# Mutating a nanobody against a NifU N-terminal domain protein

The target is a NIF system FeS cluster assembly NifU N-terminal domain-containing protein from Bacteria candidate phyla.

Target sequence: MNNTLYQEELLEHFKYPRNKKAIANPSFESNLDNPSCGDKVQIQGIITNNVITDLGFSGSGCVISQAAASMLTNHCIGKTVDEVMNLTKDDIFALVGIKLGPTRTKCALLSLQVLQEGLAQQRIKKNT

Starting nanobody (VHH): DVQLVESGGGVVQPGGSLRLSCVASGYTSSLYSIGWYRQAPGKEREKVAHIYNFGFTSYADSAKGRFTISRDESKNTVYLQMNSLRPEDTAAYYCRAISRKRFVEYWGQGTLVTVSS

Backbone model:
């Protein structure tokens, strides 16, 4: 298999995104822009007993940022908050499956930052 | 434990510039994000600028185009460069950091910025 298969999967997630939806009564909501390329991502989710039971995303931007949001949200439903907070850059690169230059690396990481910030804020609120 | 110490506040005329510094010490390797908040007398504390784990930044609308947040990892220091200051920017400015592992907020003592002629 070659990079063409991964490019097709990335385009498929852009054209047919998983979890591009609003969440009713979310446990958390988070959004962030990437000024370098004008991407915007919002993520909402439901957390029950430290498990992410649903995720939805919205926003606009390049193919990579939207496809990464689709792949990430699909990957994280059913995981614990701690498991998701432990995700790294390399985990996102594995999901996306192609080499990215420095600028597009931020496009791929935007959704992970948005998700982790939302989870962190929800955890802080719960601790107070 | 993490300690945050702000510096660089002072009195400046409208249109002037200041650079705030926040030096972090202690268990800083656990910090997830760090940023600047401000509180004017009689008002709620509000976000000014924030820098995240993967280098993304976020600015309040009132700060966009005038303020720049940056980080020097080697000095455990975050800077807020404030240009084109206005009287409305008069406030106590606080550094805030969040620990990754405990999801605990840390706040500095604040540094006062006064913009007046």
């Amino acid at each position: 298999m070659n990079n063409t298969l991964y490019q097709e999967e990335l385009l498929e997630h852009f054209k047919y995104p998983r979890n591009k939806k609003a969440i009713a009564n979310p446990s958390f909501e988070s959004n962030l822009d990437n000024p370098s390329c004008g991407d915007k991502v919002q993520i909402q989710g439901i957390i029950t007993n430290n498990v992410i039971t649903d995720l939805g995303f919205s926003g606009s931007g390049c193919v990579i940022s939207q496809a990464a949001a689709s792949m990430l949200t699909n990957h994280c439903i059913g995981k614990t908050v701690d498991e998701v907070m432990n995700l790294t850059k390399d985990d996102i690169f594995a999901l996306v499956g192609i080499k990215l230059g420095p600028t597009r690396t931020k496009c791929a990481l935007l959704s992970l930052q948005v998700l982790q910030e939302g989870l962190a804020q929800q955890r802080i609120k719960k601790n107070t | 434990d993490v300690q945050l110490v702000e510096s660089g506040g002072g009195v400046v005329q409208p249109g002037g510039s200041l650079r705030l510094s926040c030096v972090a010490s202690g268990y800083t390797s656990s910090l997830y994000s760090i940023g600047w908040y401000r509180q004017a007398p009689g008002k709620e504390r509000e976000k000014v600028a924030h820098i995240y784990n993967f280098g993304f930044t976020s600015y309040a609308d009132s700060a966009k185009g005038r303020f720049t947040i940056s980080r020097d990892e080697s000095k455990n220091t975050v800077y807020l460069q404030m240009n084109s200051l206005r009287p409305e920017d008069t406030a106590a400015y606080y550094c805030r950091a969040i620990s990754r592992k405990r999801f605990v907020e840390y706040w500095g003592q604040g540094t006062l910025v006064t913009v007046s002629s």

Numbering runs sequentially along each chain, without an antibody scheme. The site is mostly helical. The binder's CDR2 (Y52 to F56) gathers around target Q113, with F54 and F56 against a patch of leucines and lysines. In CDR1, binder Y32 meets target M85, Q113, Q116 and E117. CDR3 reaches target M85, A120, R123 and I124.

Every structure and outcome here comes from computation, and none from an assay. Each candidate is built on, and compared with, the best design so far, called the working design.

## 1. F54->Y and F103->W

Together, F54->Y and F103->W are predicted to be neutral. Binder Y54 keeps target K89 and L109 but loses L112 and Q113, including a backbone hydrogen bond. W103 covers target M85, A120 and R123 just as phenylalanine does, so its larger ring finds no new partner. Neither mutation is kept.

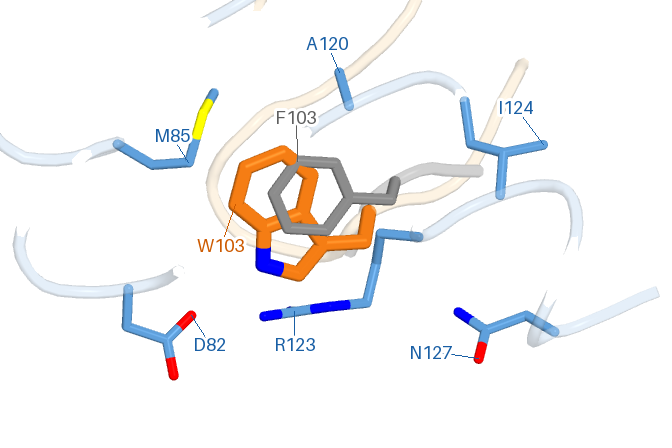
Binder F103->W near target M85, A120 and R123, with the old side chain gray, the new one orange and target residues blue. Throughout, dashed lines are the polar contacts of just the one model drawn; some don't hold up in repeat predictions, and the text doesn't count them.

## 2. N53->T, G55->Q and F56->Y

Predicted affinity falls sharply with N53->T, G55->Q and F56->Y, and the candidate cannot be placed reliably. In the working design, binder N53 and G55 make backbone hydrogen bonds to target Q113 and K106, while F56 rests on N34, K106, L109, L110 and Q113. Any of the changes might disturb this closely fitted loop, and all are dropped.

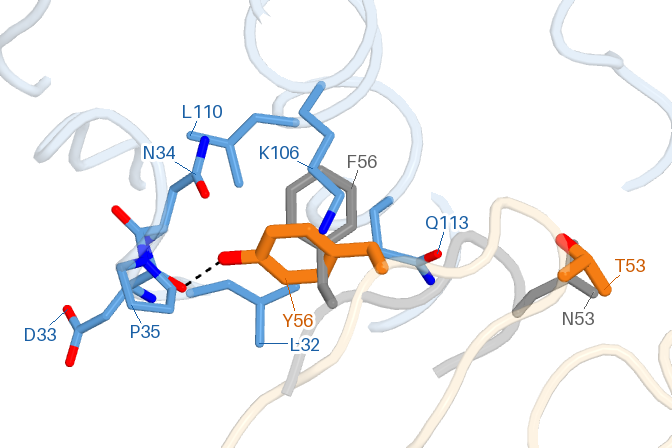
Binder F56->Y and N53->T beside target N34, K106, L110 and Q113.

## 3. F56->W and F103->W

The pair F56->W and F103->W is predicted to be strongly deleterious and is set aside. No trustworthy binding mode emerges. Since W103 is tolerated in candidate 1, suspicion falls on W56, whose indole may be too bulky for the space by target L109 and L110.

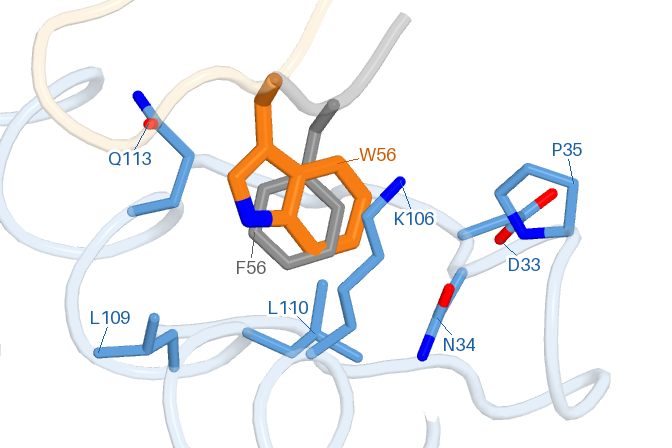
Binder F56->W among target N34, K106, L109, L110 and Q113.

## 4. G55->I and R100->F

Computed binding goes down with G55->I and R100->F, so both are discarded. The new contacts are uncertain. Binder R100 only grazes target M85, whereas G55 bonds to target K106 through its backbone. A branched residue may not adopt glycine's conformation, though this pair cannot separate the two effects.

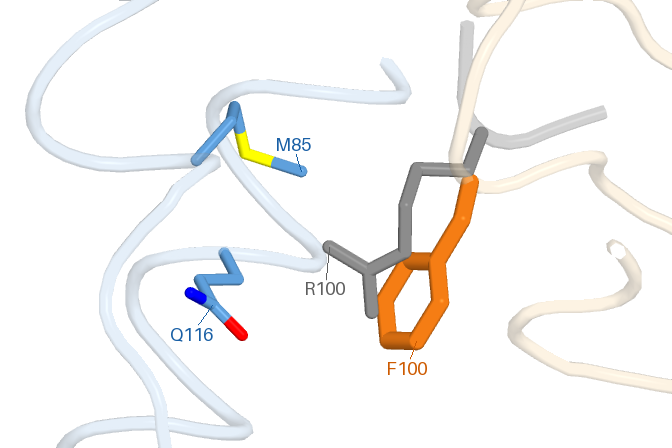
Binder R100->F near target M85 and Q116.

## 5. F56->T, R96->P and F103->Y

Combining F56->T, R96->P and F103->Y is predicted to be very harmful, and the complex is poorly defined. Threonine removes the ring against target L109 and L110. Proline might distort the base of CDR3, where R96 brushes target Q121 and I124, and Y103 brings a hydroxyl to a largely nonpolar contact. The working design stands.

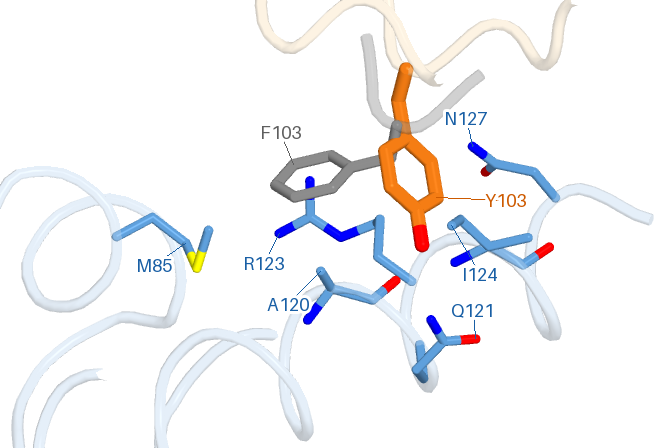
Binder F103->Y, laid onto the earlier design's pose, with target M85, A120, R123 and I124.

## 6. Y32->H

Y32->H leaves predicted affinity about level. Like tyrosine, histidine hydrogen-bonds to target Q113 and E117 and lies against Q116 and E117. It gives up target M85, and binder F54 loses its hold on Q113. The tyrosine appears replaceable, but histidine offers no advantage and is not kept.

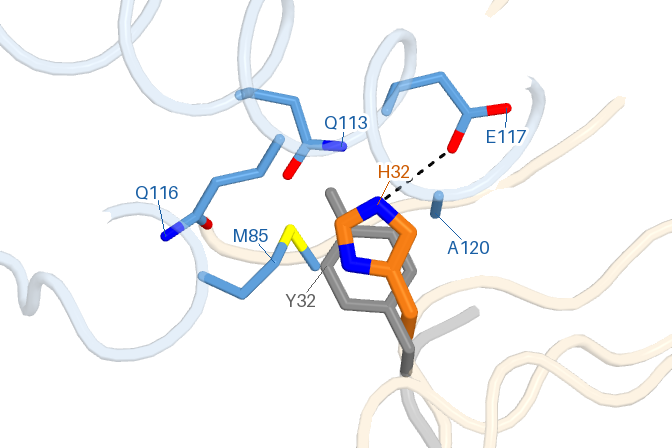
Binder Y32->H beside target M85, Q113, Q116 and E117.

## 7. F56->L and R102->L

With F56->L and R102->L, predicted affinity falls, and neither is retained. The binder's placement is unresolved. Binder R102 has only a glancing contact with target N127, which makes position 56 the likelier cause. Leucine is hydrophobic but may not replace a flat ring spanning target N34 to L109 and L110.

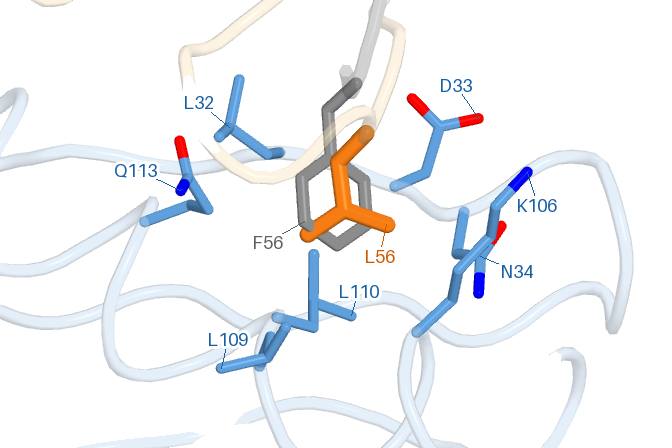
Binder F56->L with target N34, K106, L109 and L110.

## 8. F56->N

On its own, F56->N sends computed binding far down, leaving no dependable model of the complex. This isolates position 56: a small polar amide probably cannot cover target L109, L110 and the aliphatic stem of K106 as the ring does. Phenylalanine stays.

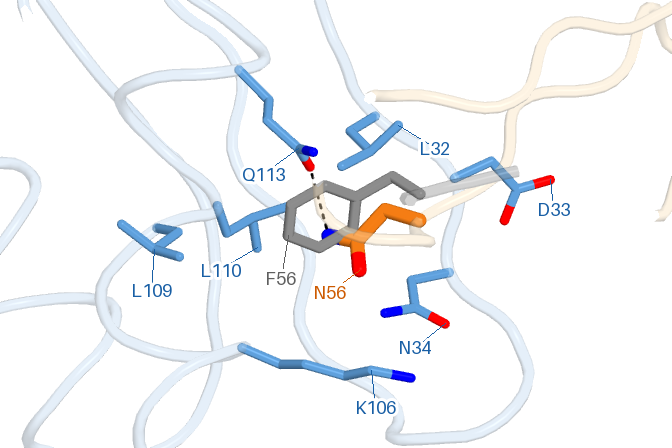
Binder F56->N facing target K106, L109, L110 and Q113.

## 9. Y52->K and I98->F

Predicted affinity drops steeply with Y52->K and I98->F. Binder Y52 normally lies on target Q113 and E117, and I98 on target I124. Lysine could in principle pair with E117, but no credible arrangement is found. Either its charge or the bulk of F98 could be responsible, and both are dropped.

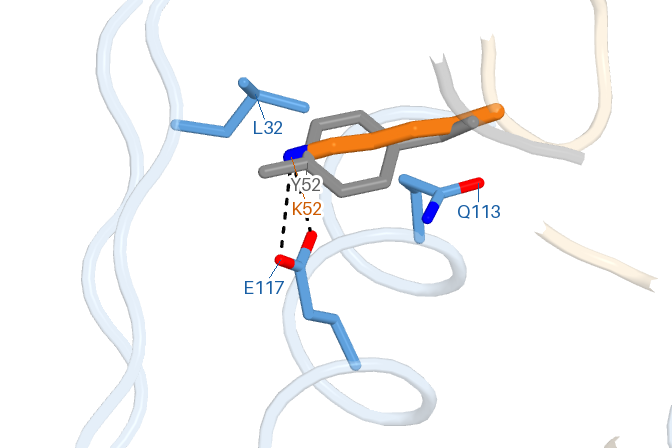
Binder Y52->K near target L32, Q113 and E117.

## 10. F56->V and R96->W

F56->V with R96->W is predicted to be highly deleterious and is not adopted. The binder has no well-defined position on the target. Valine is probably too short to replace the ring on target L109 and L110, although tryptophan at the marginal contact of binder R96 may also contribute.

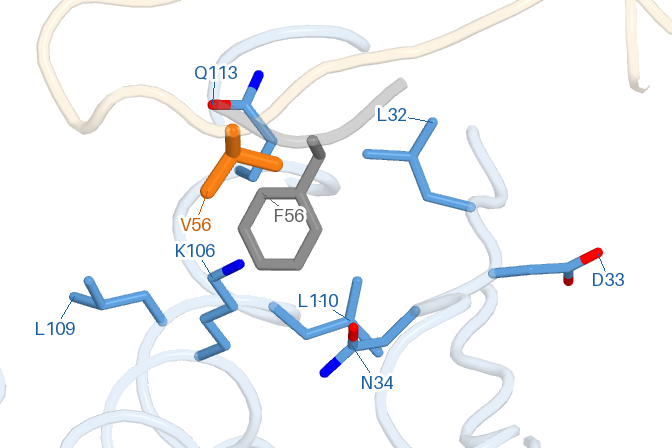
Binder F56->V beside target N34, K106, L109 and L110.

## 11. Y32->L

Predicted affinity rises with Y32->L, which enters the working design. Leucine keeps the packing on target Q116 and E117 but loses M85 and the tyrosine's hydrogen bonds. Binder S33 now hydrogen-bonds to target E117 and R96 to Q121, and F103 reaches V81. Meanwhile, binder F54 releases target Q113 and G55 loses its bond to K106. The gain may come from a resettling of the interface around a compact nonpolar side chain.

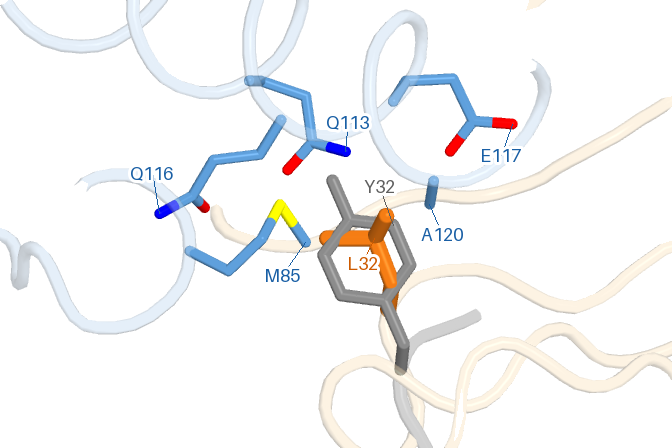
Binder Y32->L with target M85, Q113, Q116 and E117.

## 12. F103->L

F103->L is predicted to be beneficial and is carried forward. Leucine retains target M85, A120 and R123 while losing V81. The contacts alone do not explain the gain, though an aliphatic side chain may fit this spot more comfortably than a ring.

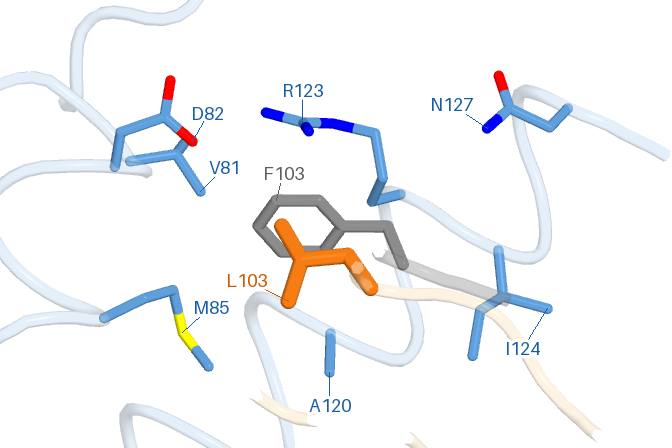
Binder F103->L among target V81, M85, A120 and R123.

## 13. S33->Y and Y52->G

Computed binding goes up with S33->Y and Y52->G, and both join the working design. Binder Y33 trades serine's hydrogen bond to target E117 for packing on it, and bonds to Q121. G52 gives up the tyrosine's packing on target L32, Q113 and E117. Binder H50 now packs against and hydrogen-bonds to E117, and N53 gains a bond to Q113, while F54 leaves K89. Neighbors seem to compensate for the missing ring, but neither mutation can be credited alone.

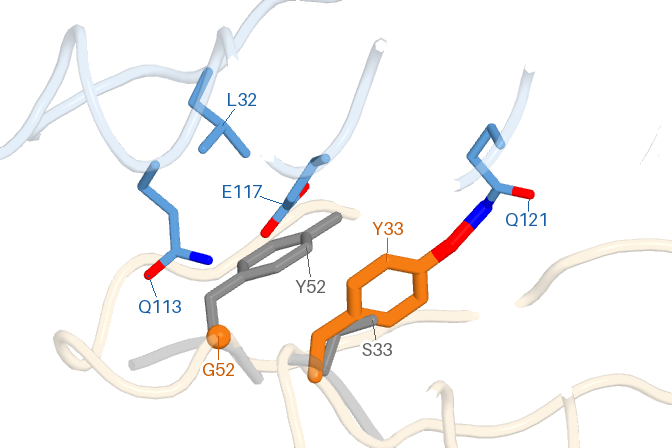
Binder Y52->G and S33->Y around target L32, Q113, E117 and Q121.

## 14. L32->T and L103->E

L32->T together with L103->E lowers predicted affinity greatly, so both leucines stay. At binder position 32, leucine by now touches target M85, Q116 and E117, whereas threonine makes no lasting contact. E103 forms a salt bridge with target R123 but loses M85 and A120 and sits near the like-charged D82. Binder N53 also loses its bonds to target Q113, though the F56 backbone gains one. The salt bridge apparently cannot offset the lost packing and the repulsion.

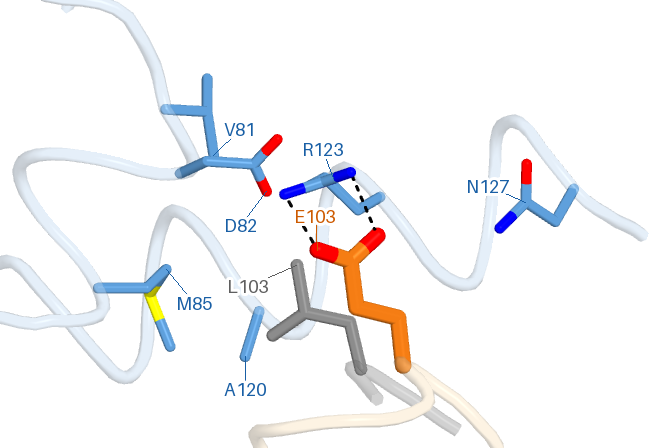
Binder L103->E near target D82, M85, A120 and R123.

## 15. N53->I, I98->T and L103->F

The combination of N53->I, I98->T and L103->F is predicted to be harmful and is dropped. Binder I53 loses asparagine's hydrogen bonds to target Q113. T98 still touches target I124, and F103 regains V81. New bonds from the binder's F56 backbone to Q113 and from R100 to Q116 do not make up the difference. The lost N53 bonds are a plausible cause, as is undoing the leucine favored in candidate 12.

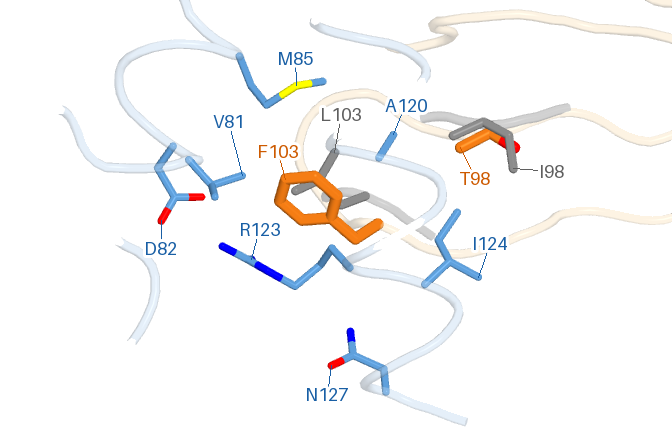
Binder L103->F and I98->T with target V81, M85, A120, R123 and I124.

## 16. G52->Y, I98->V and R100->Q

G52->Y, I98->V and R100->Q together are predicted to be helpful, and all are kept. The restored Y52 packs on target L32, Q113 and E117 and hydrogen-bonds to E117, which binder H50 and L32 no longer touch. V98 maintains the contact with target I124. Q100 loses arginine's packing on target M85, keeps the bond to its backbone and adds one to Q116. Binder G55 recovers its bond to target K106. The added hydrogen bonds may explain the gain, but no mutation is isolated.

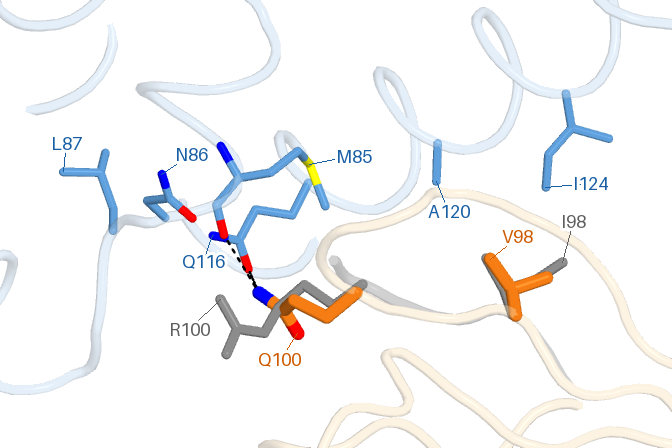
Binder R100->Q and I98->V near target M85, Q116 and I124.

## The resulting design

Candidate 16 is the best overall, with a confidently modelled interface and predicted binding far above the start. It carries Y32->L, S33->Y, I98->V, R100->Q and F103->L.

Final sequence: DVQLVESGGGVVQPGGSLRLSCVASGYTSSLLYIGWYRQAPGKEREKVAHIYNFGFTSYADSAKGRFTISRDESKNTVYLQMNSLRPEDTAAYYCRAVSQKRLVEYWGQGTLVTVSS

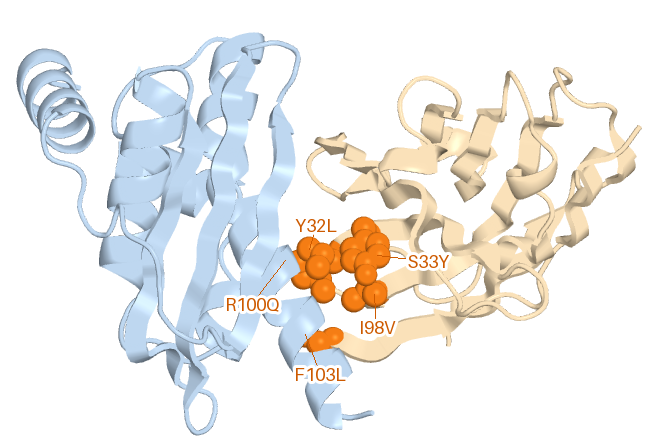
The whole final complex, with the target pale blue, the binder pale orange and side chains that differ from the start as orange spheres.

## What the predictions favor for this target

The predictions favor phenylalanine at binder position 56, against target N34, K106, L109, L110 and Q113. Every candidate replacing it fares worse, although only asparagine is tested alone. Around it, F54 covers target K89, L109 and L112, while N53 and the G55 backbone bond to Q113 and K106. Replacements at 53 and 55 appear only in losing combinations.

Leucine is favored at binder positions 32 and 103, each supported by a single mutation, covering target M85, Q116, A120 and R123 between them. With less certainty, the predictions favor tyrosines at 33 and 52 around target E117, a small hydrophobic residue at 98 on I124, and glutamine at 100 bonding to Q116 and the M85 backbone. Position 52 also tolerates glycine alongside Y33.

The changes to avoid are losing the F56 ring, crowding the CDR2 turn, and trading nonpolar packing at 32 and 103 for polar or acidic side chains, even when a salt bridge to target R123 is available.